User: What surface does this antibody Fv cover on its target, a DUF4410 domain-containing protein from Alphaproteobacteria?
The target, possibly a single domain: MPRLPRFALAACLPLLAACQTDSRQHVLATTNSQLAQRAISTRAFDTEDRTAVFRGVLSALQDLGFVVDRADPVLGTVSATRFGNGVVRFTVTVRAGNGPRSIVRASGQLNQHELSDPAPFQRFFEALSQALFLQANQID
The starting design: VH: EVQLVESGGGLVKPGGSLKLSCAASGFTFSNYAMSWVRQTPEKRLELVAHINYSGSTTYYPDTVKGRFTISRDNAKNTLYLQMSSLKSEDTAMYYCTRNKLGEFPLDYWGQGTTLTVSS VL: DIVMTQSHKFMSTSVGDRVSITCKASQDILGLLAWYQQRPGQSPKLLIYSATDRYTGVPDRFTGSGSGTDFTFTISSVQAEDLAVYYCQQIYSSPLTFGGGTKLEIK

Predicted starting complex, target first:
Amino acid sequence: MPRLPRFALAACLPLLAACQTDSRQHVLATTNSQLAQRAISTRAFDTEDRTAVFRGVLSALQDLGFVVDRADPVLGTVSATRFGNGVVRFTVTVRAGNGPRSIVRASGQLNQHELSDPAPFQRFFEALSQALFLQANQID
Amino acid sequence: EVQLVESGGGLVKPGGSLKLSCAASGFTFSNYAMSWVRQTPEKRLELVAHINYSGSTTYYPDTVKGRFTISRDNAKNTLYLQMSSLKSEDTAMYYCTRNKLGEFPLDYWGQGTTLTVSS
Amino acid sequence: DIVMTQSHKFMSTSVGDRVSITCKASQDILGLLAWYQQRPGQSPKLLIYSATDRYTGVPDRFTGSGSGTDFTFTISSVQAEDLAVYYCQQIYSSPLTFGGGTKLEIK
Repeated sequence: MPRLPRFALAACLPLLAACQTDSRQHVLATTNSQLAQRAISTRAFDTEDRTAVFRGVLSALQDLGFVVDRADPVLGTVSATRFGNGVVRFTVTVRAGNGPRSIVRASGQLNQHELSDPAPFQRFFEALSQALFLQANQID
Repeated sequence: EVQLVESGGGLVKPGGSLKLSCAASGFTFSNYAMSWVRQTPEKRLELVAHINYSGSTTYYPDTVKGRFTISRDNAKNTLYLQMSSLKSEDTAMYYCTRNKLGEFPLDYWGQGTTLTVSS
Repeated sequence: DIVMTQSHKFMSTSVGDRVSITCKASQDILGLLAWYQQRPGQSPKLLIYSATDRYTGVPDRFTGSGSGTDFTFTISSVQAEDLAVYYCQQIYSSPLTFGGGTKLEIK
């Protein structure tokens, strides 16, 4: 049972009041952080090989049934879409962290609304961890 | 069913040395980074050593750098902490911890072993 | 070093109440925050990571929220077994520092 289809249907209406809706949503976003989960998830990985992390991101998305819409290895960004019971869109960024680490951020939408369910992010990051582990063992 | 069992704690005089061991079971040890975390008598927590899955990369905070050495034996599923030049402020419960796969949260902790440094 | 501040060392509550524990980072940590529970006589256990994600097996009464520097851990309906010290930890930059802990006492 998708929890977000009701929210997705409401998103189409705010386009007519974008300026006032933006100001109201900024105030409501502070309040709603207590009620909804974040649409952005961030993980730090114990590697500085950002090329390997970027390849792992592509592999993890494809393993989870996403179609990659755009991949920019210079900017370290990927956008991808999964069709099913609703349309899930992920945007993933890969950046250097402090020290020998890489920081991966994923943001998402379900039917053009912020994705509030943490489970898709958790599945993505578990798949990414496995992809990076397999790459590391093949080097040995 | 993941288990981490520390051993080797005890009473040591200042300037002394001690080696802690941690026996790991219930998971593929060689896939996971590991850490040592200590808890002082004041109940403060400090990560004092980190080692990646292969043992090729280690990290120490400045409080223990040069005095503590983390190592692992993946064939024996064992993590070690060699401590030297011990000070009274090293008195703590020492926990063996497992990092979440490829990440930094500590998802399993042993029961701990106590180090007391006093004259 | 990133200082993690839990402003309340002690909090007292009753079974069934909602309680929130705060943690403040001395700089933005990009949501890279974990929460641990340490019951009396036990070692810490991971409850929440990446600010909001429940670890496997953690009851849904435990939630995490916040971003930037300000983070909150909430128990929606306190149970007797929730008597513990709760620690936050930033996992953004070494040294990966912990907060000082908040002891939750149950009346």

Model: It covers strand residues S41 to F45, R101 and I103, nearby loops carrying D46 and N98, and a helical face from Q122 to L134. Numbering runs sequentially along each chain, and antibody residues are marked heavy or light. All structures and outcomes here are a model's predictions, plausible but unchecked by experiment. Each round is compared with the template, the best design so far.

User: What does heavy N31W + heavy K100L + light Y49L do?

Model: Heavy N31 rests against target F133, heavy K100 forms a salt bridge with E126, and light Y49 lies on R43. The variant is a far poorer predicted binder, with no reliable placement. Losing the charge pair may contribute.

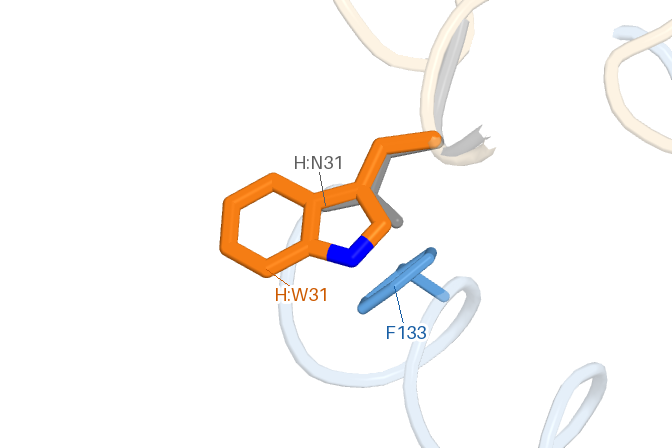
Heavy N31W is overlaid near target F133, with the old side chain gray, the new one orange and the target blue. The close-ups each come from a single predicted structure, whose polar contacts are dashed; the discussion ignores those that don't recur across predictions.

User: And heavy L101D + heavy F104S + light I91R?

Model: In CDR-H3, heavy L101 touches target S129 and heavy F104 covers A44, F45, D46 and R101, while light I91 grazes A44 and R101. This too is a much poorer predicted binder, without a dependable pose. Three greasy side chains turn polar, and the new arginine might repel target R101.

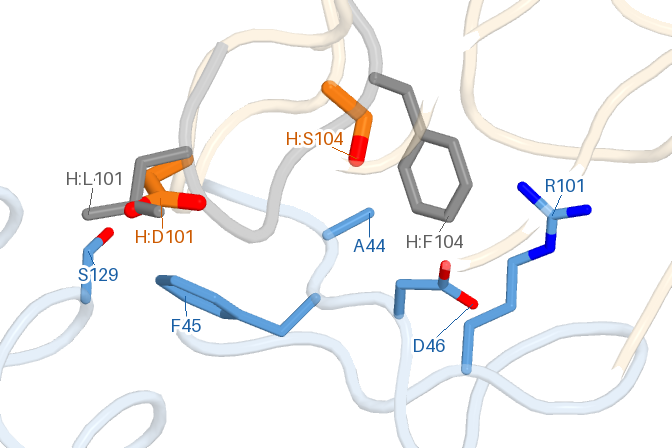
Heavy L101D + heavy F104S is overlaid beside target F45, D46 and S129.

User: What about light L32I + light T52A?

Model: Light L32 lies across target T42, R43 and A44, and light T52 brushes R38. A far poorer predicted binder results, its position uncertain. Isoleucine branches nearer the backbone and may fit the strand less well.

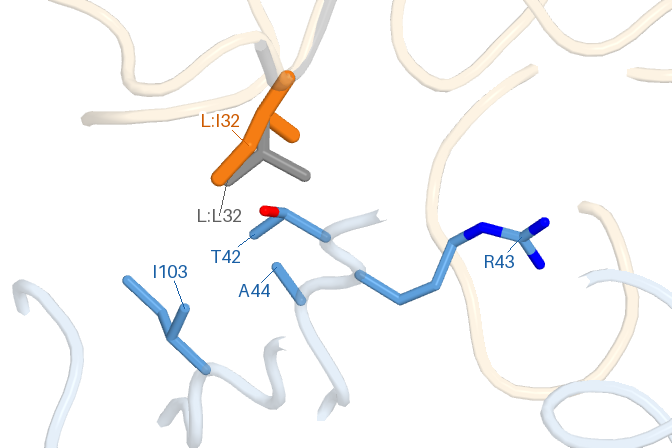
Light L32I is overlaid against target T42, R43 and A44.

User: How does heavy F104L + light D53E + light S94Q fare?

Model: Heavy F104 covers the strand, light D53 pairs with target R43 and touches Q122, and light S94 hydrogen-bonds to R101. Together the swaps give a much poorer predicted binder that the model cannot place. The longer light-chain residues might overshoot their partners.

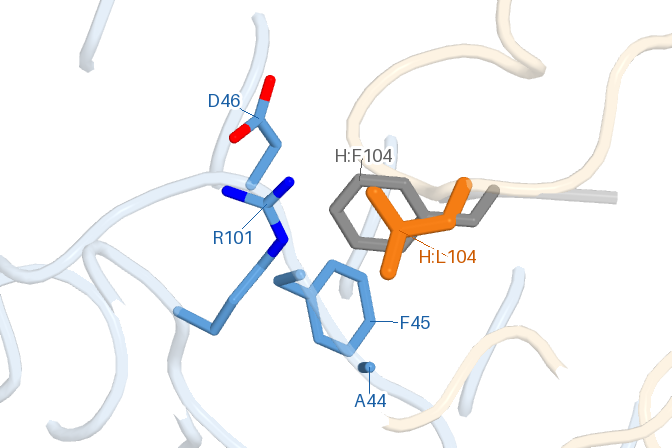
Heavy F104L appears with target A44, F45, D46 and R101.

User: What of heavy F104E + light Y92N?

Model: Both original rings reach target R101, light Y92 only faintly. The pair makes a far poorer predicted binder, with no trustworthy pose. Glutamate could be unwelcome beside target D46.

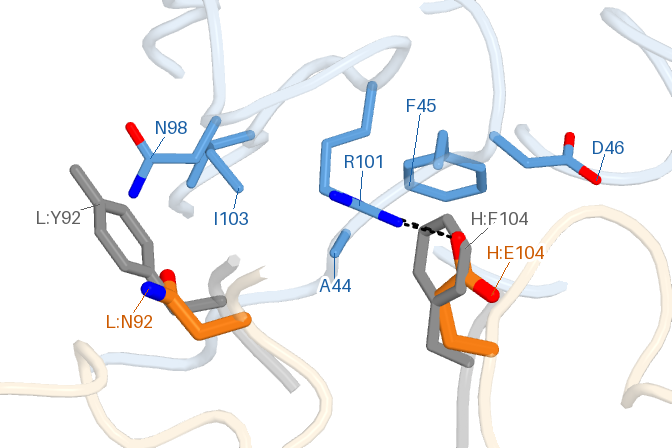
Heavy F104E + light Y92N is shown near target D46, R101 and I103.

User: And heavy N52S + heavy F104L?

Model: Heavy N52, in CDR-H2, skims target D46, which heavy F104 also contacts. Again the design is a much poorer predicted binder, and its placement is unresolved. Shrinking both may loosen the fit around D46, though neither swap is tested alone.

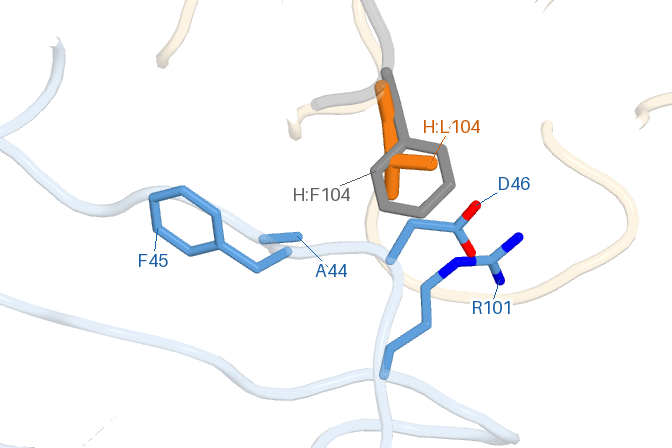
Heavy F104L is drawn beside target F45, D46 and R101.

User: What happens with heavy G102K + heavy F104W?

Model: Heavy G102 hydrogen-bonds backbone to backbone with target D46, beside the patch under heavy F104. Enlarging both yields a far poorer predicted binder with no settled pose. That close backbone approach may need glycine's small size.

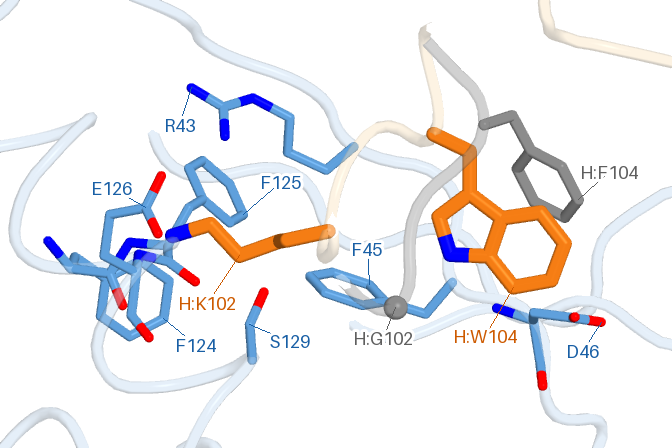
Heavy G102K + heavy F104W is overlaid among target F45, D46 and F125.

User: How about light Y49W + light S50N?

Model: Light Y49, a framework residue, leans on target R43, while light S50 hydrogen-bonds to R43 and the T42 backbone. The outcome is a much poorer predicted binder, not reliably docked. Larger residues may crowd the arginine.

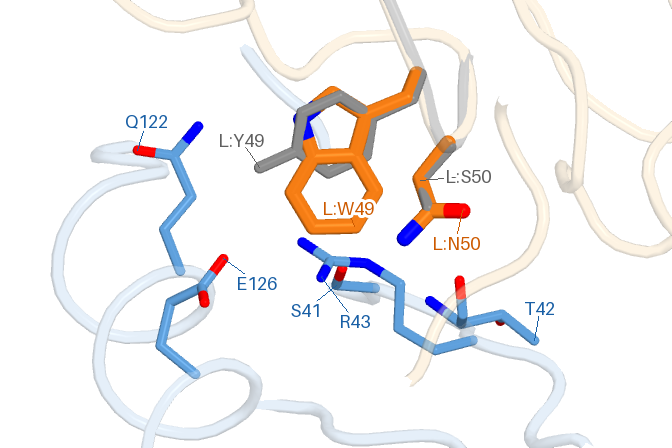
Light Y49W + light S50N is overlaid around target T42 and R43.

User: And heavy N52W + light S50T?

Model: Heavy N52 sits at the edge of target D46, and light S50 bonds to T42 and R43. This is also a far poorer predicted binder, its pose unclear. Threonine keeps the hydroxyl, so its extra methyl or the bulky tryptophan may be responsible.

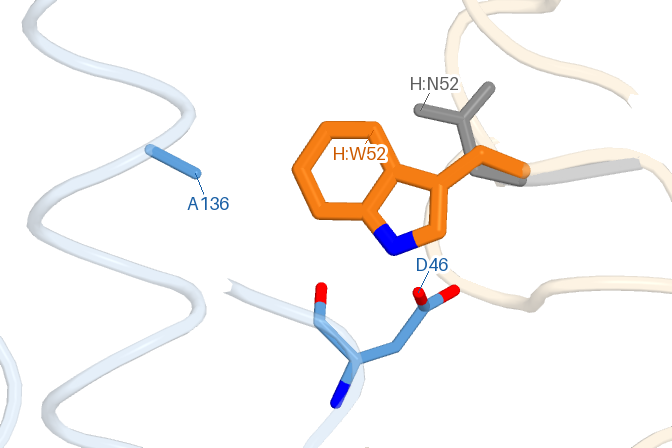
Heavy N52W is overlaid near target D46 and A136.

User: What does heavy E103D + light L30T + light Y92L change?

Model: Heavy E103 touches target F45 and forms a salt bridge with R43, close to the like-charged E126. Light L30 grazes T42 and I103, and light Y92 grazes R101. The trio is a much poorer predicted binder, lacking a credible placement. Aspartate may be too short to reach R43.

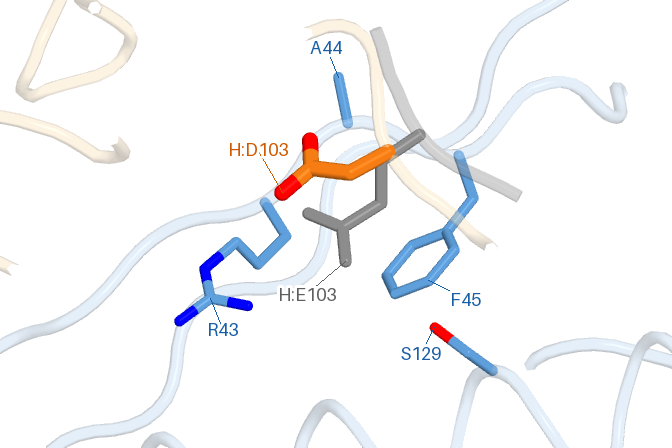
Heavy E103D is overlaid beside target R43 and F45.

User: What about heavy N31G + light D53S + light L96Q?

Model: Heavy N31 meets target F133, light D53 pairs with R43, and light L96 just reaches R101. Here the model gives a far poorer predicted binder and no firm pose. Serine cannot keep the salt bridge, a plausible cost.

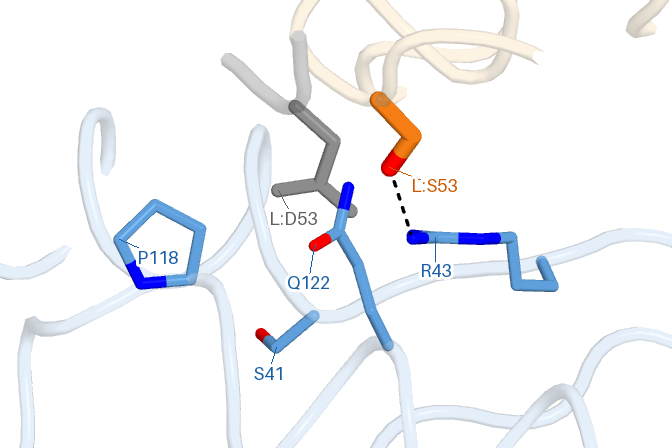
Light D53S is shown with target R43 and Q122.

User: And heavy N31Q + light S93Y + light S94D?

Model: Heavy N31 contacts target F133, while in CDR-L3, light S93 and S94 hydrogen-bond to N98 and R101 respectively. The result is a far better predicted binder and becomes the template. Heavy Q31 now touches target N137, and light Y93 lies against N98. Light D94 bonds to N98 through its backbone and forms a salt bridge with R101. That charge pair could explain the gain, and would be impossible for the earlier glutamine, but no swap is isolated.

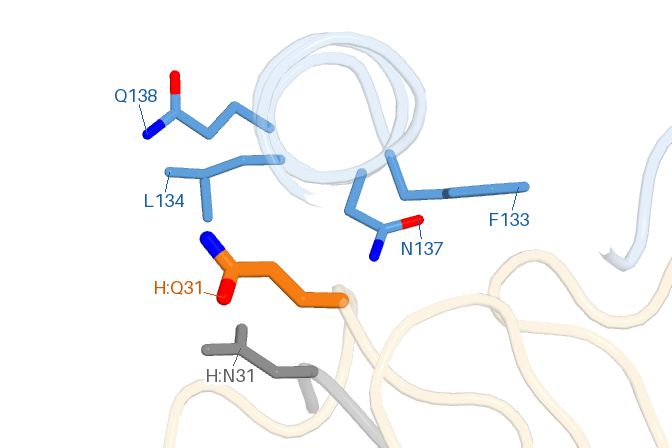
Heavy N31Q is drawn near target F133, L134 and N137.

User: What does heavy E103Q + heavy F104W do to this template?

Model: Heavy E103 holds target R43 and touches F45, and heavy F104 still spans A44, F45, D46 and R101. The variant is a poorer predicted binder, so the template stays. Heavy Q103 keeps only F45, and heavy W104 only A44 and R101. The lost salt bridge and reduced coverage probably both matter.

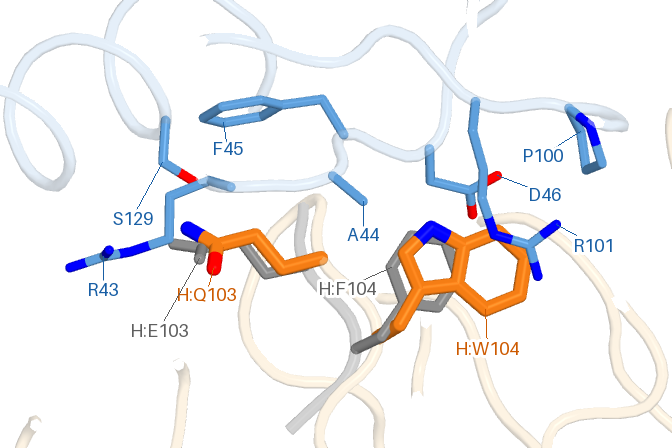
Heavy E103Q + heavy F104W appears with target R43, F45 and R101.

User: And heavy F104L + light Y93H?

Model: Heavy F104 covers that same patch, and light Y93 rests on target N98. This combination is a better predicted binder, and both swaps are kept. Heavy L104 touches just D46 and R101, while light H93 adds a hydrogen bond to N98. Elsewhere, heavy T57 meets target P100 and light D53 gains a hydrogen bond to Q122. These gains may offset the smaller footprint. Leucine's earlier setbacks could therefore reflect its companion swaps or the older template.

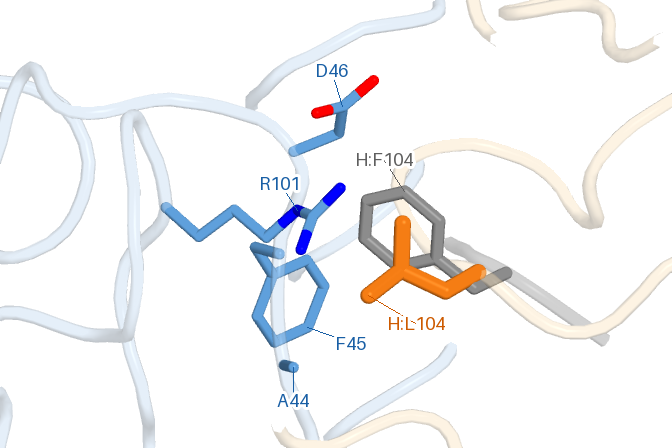
Heavy F104L is shown against target A44, F45, D46 and R101.

User: Which design comes out best?

Model: This last one, heavy N31Q + heavy F104L + light S93H + light S94D, is a far better predicted binder than the start, with a confidently modelled interface.
Its sequence: VH: EVQLVESGGGLVKPGGSLKLSCAASGFTFSQYAMSWVRQTPEKRLELVAHINYSGSTTYYPDTVKGRFTISRDNAKNTLYLQMSSLKSEDTAMYYCTRNKLGELPLDYWGQGTTLTVSS VL: DIVMTQSHKFMSTSVGDRVSITCKASQDILGLLAWYQQRPGQSPKLLIYSATDRYTGVPDRFTGSGSGTDFTFTISSVQAEDLAVYYCQQIYHDPLTFGGGTKLEIK

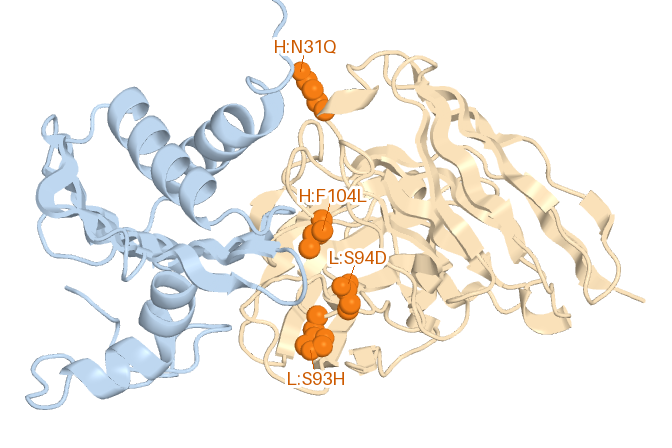
The final complex shows the target in pale blue, the binder in pale orange and the changed side chains as orange spheres.

User: What does this target want from a binder?

Model: The predictions favor acidic partners for its two arginines: heavy E103 and light D53 for target R43, and light D94 for R101. Light H93 offers target N98 both contact and a hydrogen bond. Along the strand, they favor leucine at light 32, tyrosine at light 49, a small serine at light 50 and glycine at heavy 102. Heavy L101 supplies a hydrophobic contact with the helix at target S129, Q130 and F133, and heavy 104 suits leucine or phenylalanine, depending on context.

They disfavor removing or resizing the acids around target R43, crowding the strand, and making heavy 101 or 104 polar. Every round combines swaps, so these preferences remain inferences.